# Designing a nanobody against an immunity protein 63 domain

The target is an immunity protein 63 domain-containing protein from Alphaproteobacteria, possibly shown here as a single domain.

Target sequence: MTESEQPTKADLDRSARALLAFLERNLHERLFDYPFGSSYPKNSCESVSLIHTYLLEEKYRLGNVRIIKGTNRRHEHHLWVMADDLIYDLTAHQFPSREPVIGALADKFLLDEYPDWSFETNRDFVDRDEVIALYRAGVIPF

Starting nanobody (VHH), with 112 residues: EVQLVESGGGLVQAGGSLRLSCVASGIDSLSYITAWYRQPPGNERDWVATIYKDKTIYADSVKGRFTVSRDNAKNTLYLQMNSLEPEDTATYYCWDDSGDIWGQGTLVTVSS

This is the structural model for those sequences.
């Protein structure tokens, strides 16, 4: 069951699209109040990255999910998710002419605009137990 | 220690109604996140309905037909199922967020 249980890129992309759809519906339905959720996709990159990371770890038991914290020239931060070598940014459409990033091996905008990056390890901003409970309760699809 | 016990399942004809109950024991109160699931024969467990704080949330397949509620004084979760269809045949489980607790299930069979 080990290798056959490993998620494919298609599995990860499908889950990311389900979460994206929920985040957009939640803006109007207000089912889950997470920090800055009312301004999604703006100001919510940390919250969304944490939610996405928790769900990847819970559903797929992935051991190599990283949150990237990038800093631009104006000392502003943007956060996104990497699962292995795949980039996910479900708040990318806060930037002009951008679409959410789903399973990209590279993203020129993120590399050019946020070249000073590190791994974000602080997870206090969003309560993991609440995210997992809502996922298990069917409220957050993934 | 902590138990959830479902009851009220049985055999019902299509178009009929059934009310399921889930009684919690060994805890002072149900969590603010509690839910109903179902497992059709030979299939994976599917989400049915959730109470999250004061909100009720339903799977599309049951919306308008099923109603979830709770009675805090009795530590009991309810699922009112109306306009039942053969596709609703499943073992129904309640779930509470406190320690990820599941009940033992109650079988609902909807005949055509």
């Amino acid at each position: 069951m080990t290798e056959s249980e490993q998620p494919t890129k298609a599995d990860l992309d499908r889950s990311a699209r389900a979460l994206l759809a929920f985040l957009e519906r939640n803006l109007h339905e207000r089912l889950f109040d997470y920090p800055f959720g009312s301004s999604y996709p703006k100001n919510s990159c940390e919250s969304v990255s944490l939610i996405h990371t928790y769900l990847l770890e819970e559903k797929y038991r992935l051991g190599n999910v990283r949150i990237i914290k990038g800093t631009n020239r104006r000392h502003e931060h943007h956060l996104w998710v990497m699962a292995d070598d795949l980039i996910y940014d479900l708040t990318a459409h806060q930037f002009p002419s951008r679409e959410p990033v789903i399973g990209a091996l590279a993203d020129k905008f993120l590399l050019d605009e946020y070249p000073d990056w590190s791994f974000e390890t602080n997870r206090d901003f969003v309560d993991r137990d609440e995210v997992i409970a809502l996922y298990r309760a069917g409220v957050i699809p993934f | 220690e902590v138990q959830l016990v479902e009851s009220g399942g049985g055999l019902v004809q299509a178009g009929g109604s059934l009310r399921l109950s889930c009684v919690a024991s060994g805890i002072d109160s149900l969590s603010y996140i509690t839910a109903w699931y179902r497992q059709p024969p030979g299939n994976e467990r599917d989400w049915v309905a959730t109470i999250y704080k004061d909100k009720t949330i339903y799977a599309d397949s049951v919306k308008g037909r099923f109603t979830v509620s709770r009675d805090n004084a009795k530590n009991t979760l309810y699922l009112q199922m109306n306009s039942l269809e053969p596709e609703d045949t499943a073992t129904y489980y309640c779930w509470d967020d406190s320690g990820d607790i599941w009940g033992q299930g109650t079988l609902v069979t909807v005949s055509s």

The site combines helical target residues (E29, D129, E130, A133, L134, R136, A137) with loop residues (L31, D33, D127, G138, V139), mixing charged and nonpolar side chains. Numbering is sequential along each chain and follows no antibody scheme.

All structures and binding outcomes here are computed, not measured. Each mutant is built from, and compared with, the best design so far, called the template. Mutations are always in the binder.

## Y32D/I33V/T50V

In CDR1, Y32 grazes target E130, and I33 rests on target A133 and L134. In CDR2, T50 contacts target A137 and V139 and hydrogen-bonds to the A137 backbone. The predicted binding verdict is an improvement, and this mutant becomes the template.

The pose shifts. D32 has no stable contact, V33 keeps A133, and V50 keeps A137 and V139 without the hydrogen bond. Binder W47 moves its backbone hydrogen bond from target A137 to G138. Valine plausibly suits this nonpolar patch, but no single mutation can be credited.

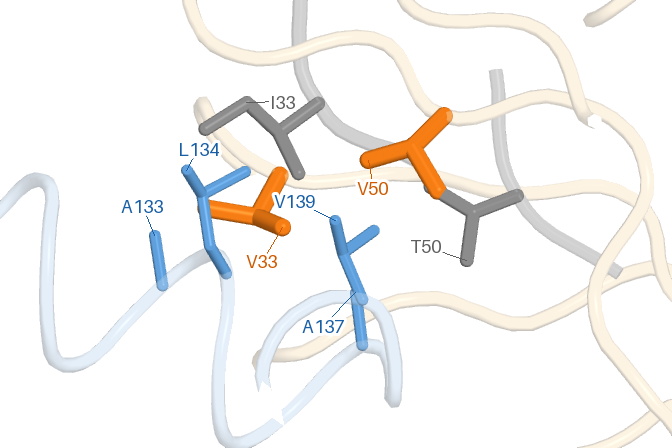
T50V and I33V near target A133, L134, A137 and V139, with old side chains gray, new ones orange and target residues blue. Only one of the repeated predictions is pictured each time, with dashes for its possible hydrogen bonds; a bond that most other predictions lack is treated as absent in the text.

## V33Y/K55R/I57Y

V33 touches target A133, while in CDR2 K55 forms a salt bridge with target E130 and I57 lies against target L31 and L134. This variant is predicted to be a far weaker binder than the template.

No reliable pose emerges. Arginine preserves the charge, so crowding by the tyrosines is a tempting but untested explanation.

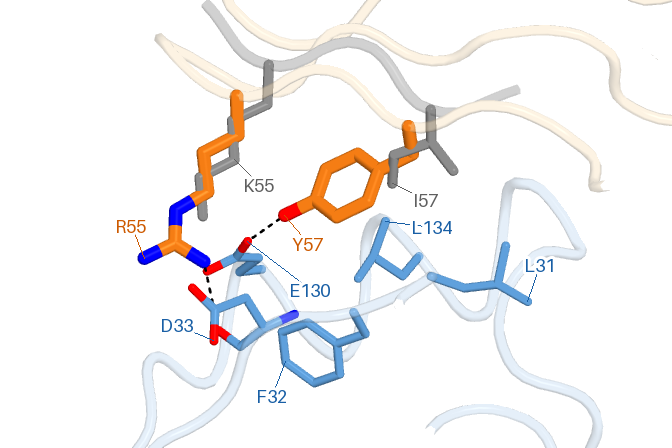
I57Y and K55R near target L31, D33, E130 and L134.

## V33I/K55P/D97N

V33 meets target A133, K55 pairs with target E130, and D97 in CDR3 pairs with target R136. Binding-wise, the modelled mutant is severely impaired.

Its placement is uncertain. Removing the charges behind both salt bridges may be costly, and proline also constrains the loop backbone.

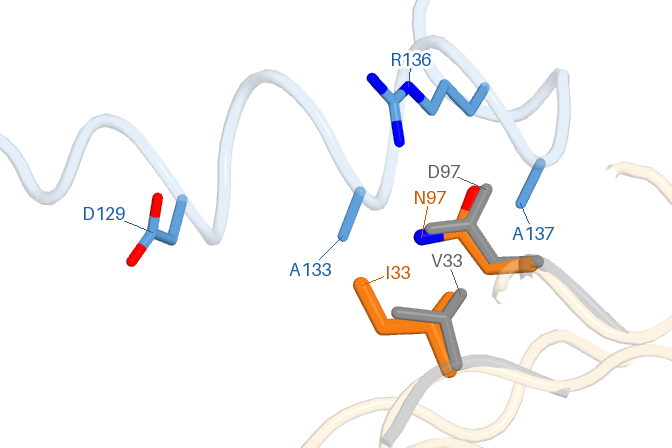
D97N and V33I, laid onto the earlier design's pose, near target A133, R136 and A137.

## W95N

W95 in CDR3 leans on target R136 and A137. Carrying W95N, the binder is expected to bind better than the template, and the mutation is kept.

N95 makes no lasting contact. Binder Y52 gains a hydrogen bond to target D127, and binder S98 reaches target R136, although D97 loses its salt bridge. Removing the bulky ring may let neighboring residues settle more comfortably.

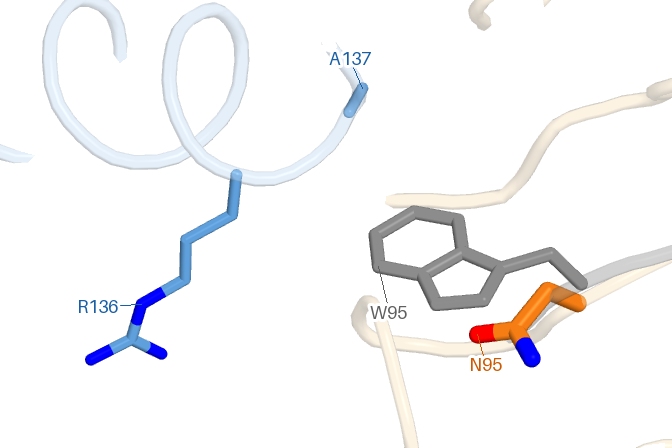
W95N beside target R136 and A137.

## Y52M/Y58N/S98R

Y52 in CDR2 lies across target D129, E130 and A133, hydrogen-bonding to D127 and the E130 backbone. Y58 skims target L31, and S98 touches target R136. Calculations indicate that these mutations disfavor complex formation.

M52 contacts E130 and L134 without hydrogen bonds, N58 still skims L31, and R98 has no stable partner. Losing the tyrosine's ring and hydroxyl is a likely cost, though arginine near R136 could also contribute.

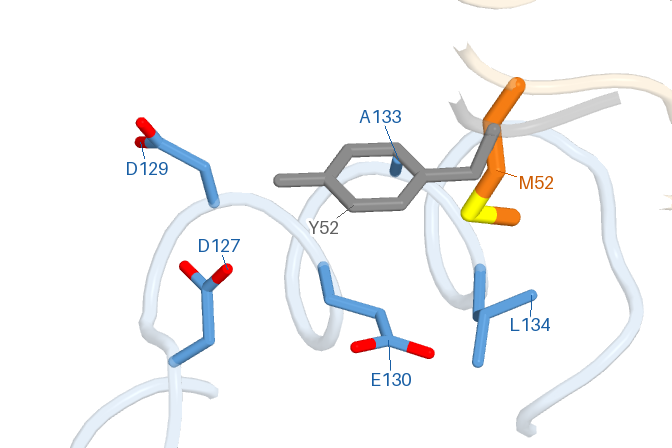
Y52M among target D127, D129, E130, A133 and L134.

## V50F/I57V/Y58K

V50 sits against target A137 and V139, I57 covers target L31 and L134, and Y58 brushes L31. The computed verdict is much worse binding.

The model finds no convincing arrangement. Phenylalanine may be too large for position 50, but its effect is not separated from the others.

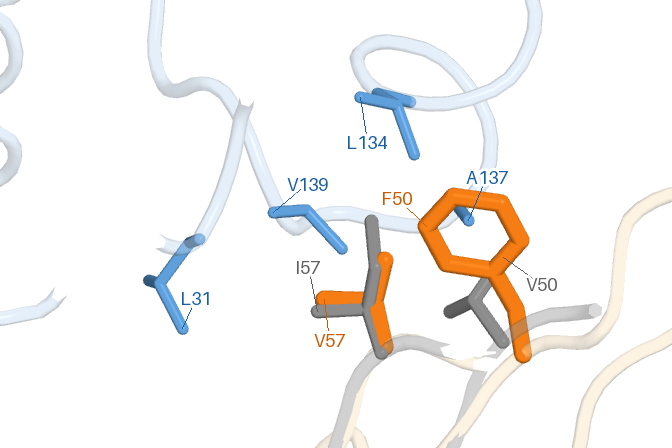
V50F and I57V, laid onto the earlier design's pose, near target L31, L134, A137 and V139.

## K55S/I57V/S98Q

K55 bridges to target E130, I57 spans target L31 and L134, and S98 meets target R136. This variant is a much weaker binder than the template in the prediction.

S55 loses E130, V57 reaches only L31, and Q98 retains R136. The shortened CDR2 side chains probably explain the drop, giving up both charge pairing and nonpolar coverage.

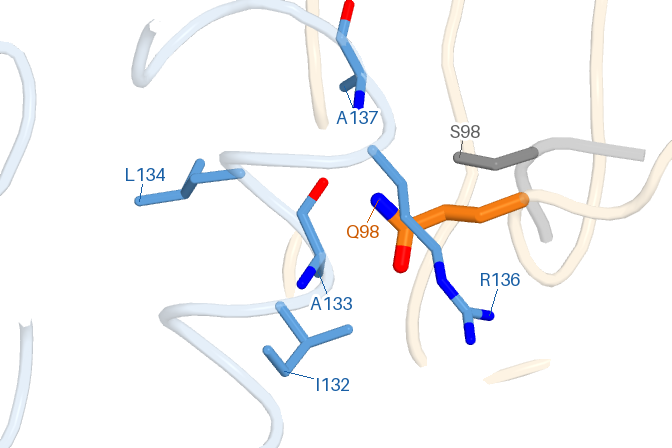
S98Q near target A133, R136 and A137.

## D28E/T34S/S98T

D28 and T34 in CDR1 have no persistent target contact, while S98 touches target R136. Predicted binding is improved, and all three mutations enter the template.

None of the new side chains holds a contact. Binder D97 regains its salt bridge with R136, while binder Y52 loses target D127 and D129. The benefit may be indirect, and its source is unresolved.

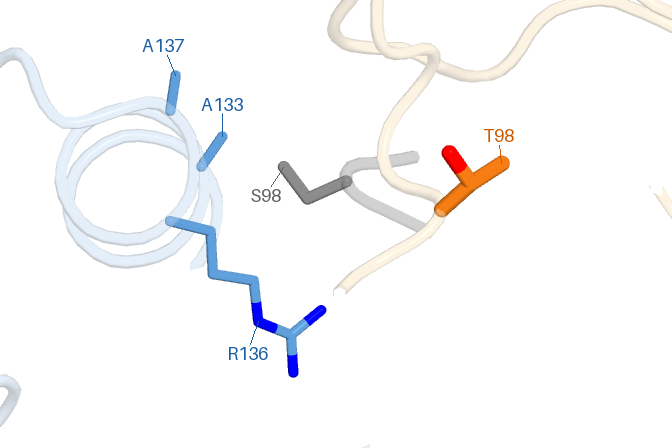
S98T near target A133, R136 and A137.

## S29R

Binder S29 in CDR1 has no regular partner on the target. Carrying S29R, the binder is predicted to bind about like the template, which stays unchanged.

R29 also finds no partner. Elsewhere, shifts seem to balance: binder Y52 regains target D127 and D129, while V50 loses target V139 and D97 loses its salt bridge. That bridge therefore appears dispensable here.

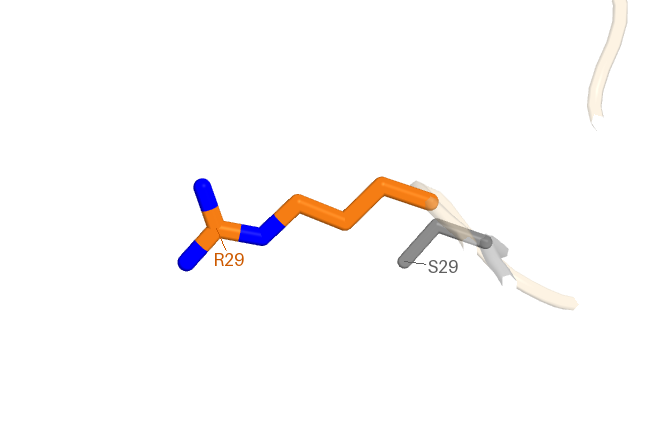
S29R, with no target residue close enough to draw.

## D100N

D100 in CDR3 paired with target R136 in the starting design but has no stable contact in the template. Calculations indicate that D100N is roughly neutral toward complex formation, and it is not adopted.

N100 is equally unengaged, so the charge here probably matters little in this pose.

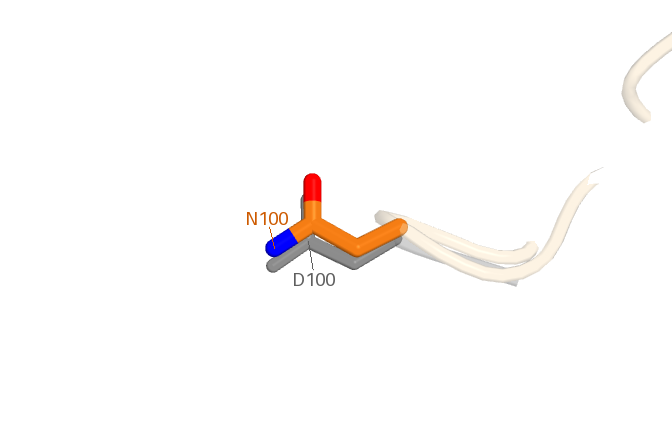
D100N, with no target residue close enough to draw.

## V33I/Y52V/D97R

V33 touches target A133, Y52 rests on target E130 and A133, and D97 pairs with target R136. The verdict from modelling is sharply worsened binding.

No pose is trustworthy. Valine lacks the reach of tyrosine, and R97 would place a positive charge beside R136. Either could contribute.

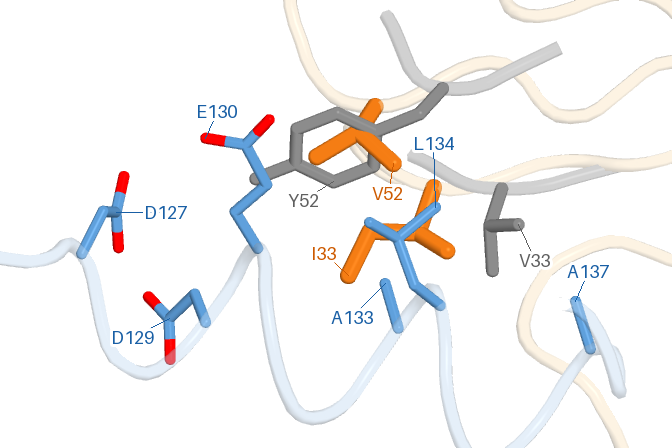
Y52V and V33I near target E130, A133, L134 and A137.

## V50I

V50 nestles against target A137 and V139. The V50I variant is expected to be a far weaker binder than the template.

I50 keeps A137 but loses V139. In the framework, binder W47 and K63 lose hydrogen bonds to the backbones of target G138 and E29, respectively. One extra carbon apparently disturbs a tight fit, consistent with the earlier phenylalanine mutant.

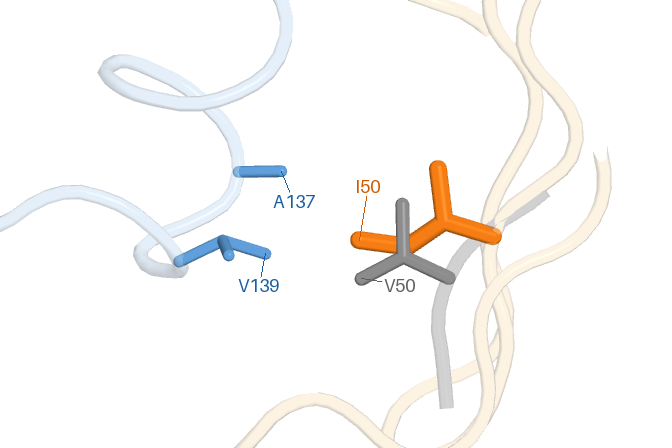
V50I beside target A137 and V139.

## T56L

T56 in CDR2 makes no sustained target contact. In binding, the T56L mutant is predicted to be improved, and it becomes the template.

L56 makes none either, and binder D60 now approaches the like-charged target E29. These contacts do not explain the gain. An effect on CDR2 shape, between K55 and I57, is one possibility.

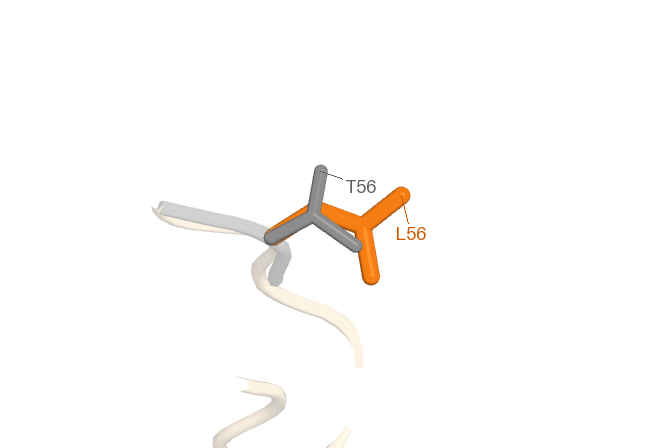
T56L, with no target residue close enough to draw.

## Y52K

Y52 lies on target E130 and A133 and hydrogen-bonds to the E130 backbone. With Y52K, the binder is computed to bind far worse than the template.

The pose becomes indeterminate. Although lysine might seem suited to the acidic surroundings, this single mutation suggests that charge cannot replace the tyrosine's broad ring and hydroxyl.

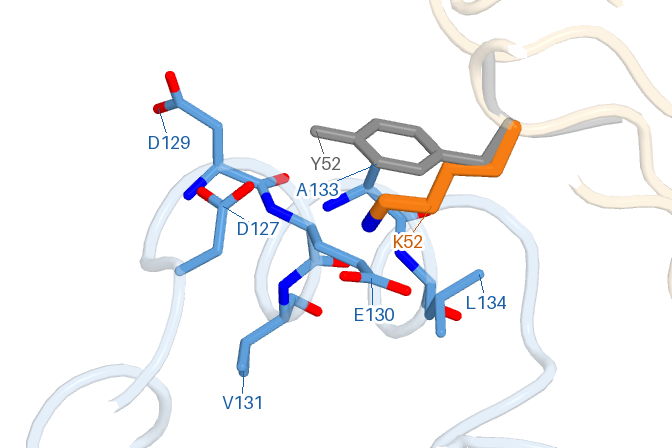
Y52K, laid onto the earlier design's pose, near target D127, D129, E130 and A133.

## Y52T/Y58I/D97E

Y52 engages target E130 and A133, Y58 lightly touches target L31, and D97 bridges to target R136. Calculations indicate that this combination strongly disfavors complex formation.

No dependable complex results. Glutamate preserves the charge at 97, while threonine offers a hydroxyl without the ring or its reach. Position 52 is again the likeliest cause.

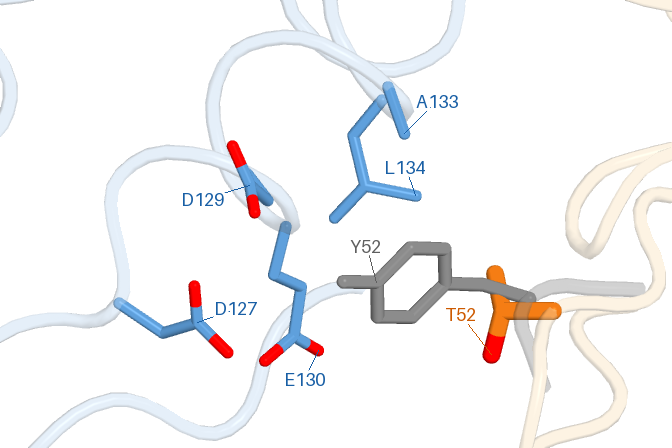
Y52T near target D127, D129, E130 and A133.

## V33I/I57Q/Y58N

V33 contacts target A133, I57 bears on target L31 and L134, and Y58 just reaches L31. The predicted verdict is greatly worsened binding.

I33 and N58 keep those contacts, but Q57 loses L134. Binder V50 also loses target A137, and D97 its salt bridge. A polar amide probably suits the leucines poorly, though I57Q is not tested alone.

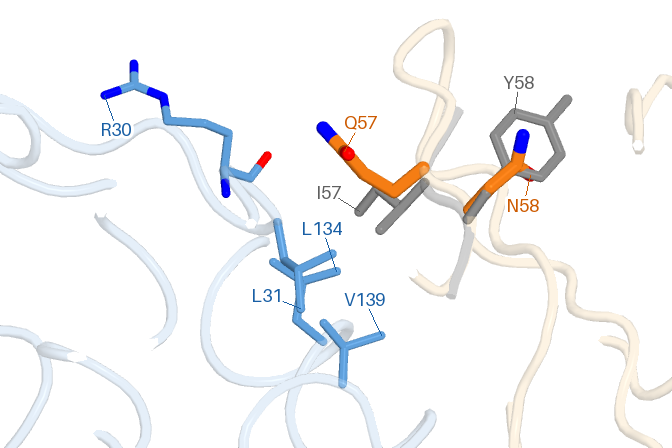
I57Q and Y58N near target R30, L31, L134 and V139.

## What the target wants from a binder

The best design is the T56L mutant, carrying D28E/Y32D/I33V/T34S/T50V/T56L/W95N/S98T. It is predicted to bind far better than the starting nanobody, with a confidently modelled interface.

Final sequence: EVQLVESGGGLVQAGGSLRLSCVASGIESLSDVSAWYRQPPGNERDWVAVIYKDKLIYADSVKGRFTVSRDNAKNTLYLQMNSLEPEDTATYYCNDDTGDIWGQGTLVTVSS

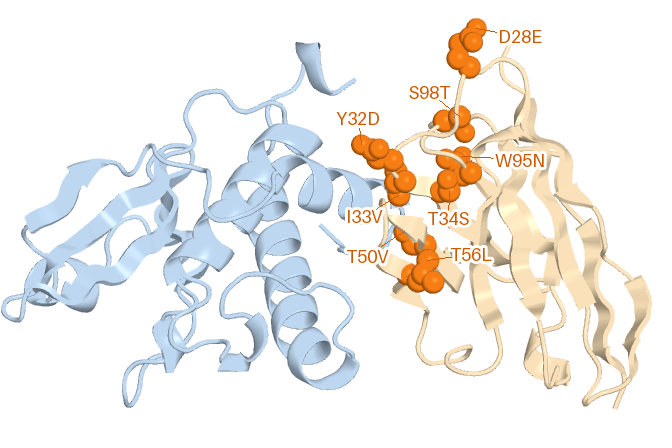
The final complex, with the target pale blue, the binder pale orange and side chains that differ from the start as orange spheres.

The predictions favor closely fitted nonpolar side chains: binder V50 against target A137 and V139, V33 against target A133, and I57 across target L31 and L134. They favor tyrosine at binder position 52, covering target E130 and A133. Single mutations support positions 50 and 52, whereas the evidence for 33 and 57 comes from combinations.

Around this core, the modelled interface pairs binder K55 with target E130 and, less consistently, binder D97 with target R136. Framework residues Y37, W47 and K63, never varied, hydrogen-bond to the target backbone at A137, G138 and E29, respectively. Asparagine is preferred to tryptophan at binder position 95, and leucine to threonine at 56, although neither has a stable target contact.

The predictions argue against enlarging binder V50 or replacing Y52 and, more tentatively, against removing K55 or making position 57 shorter, polar or aromatic.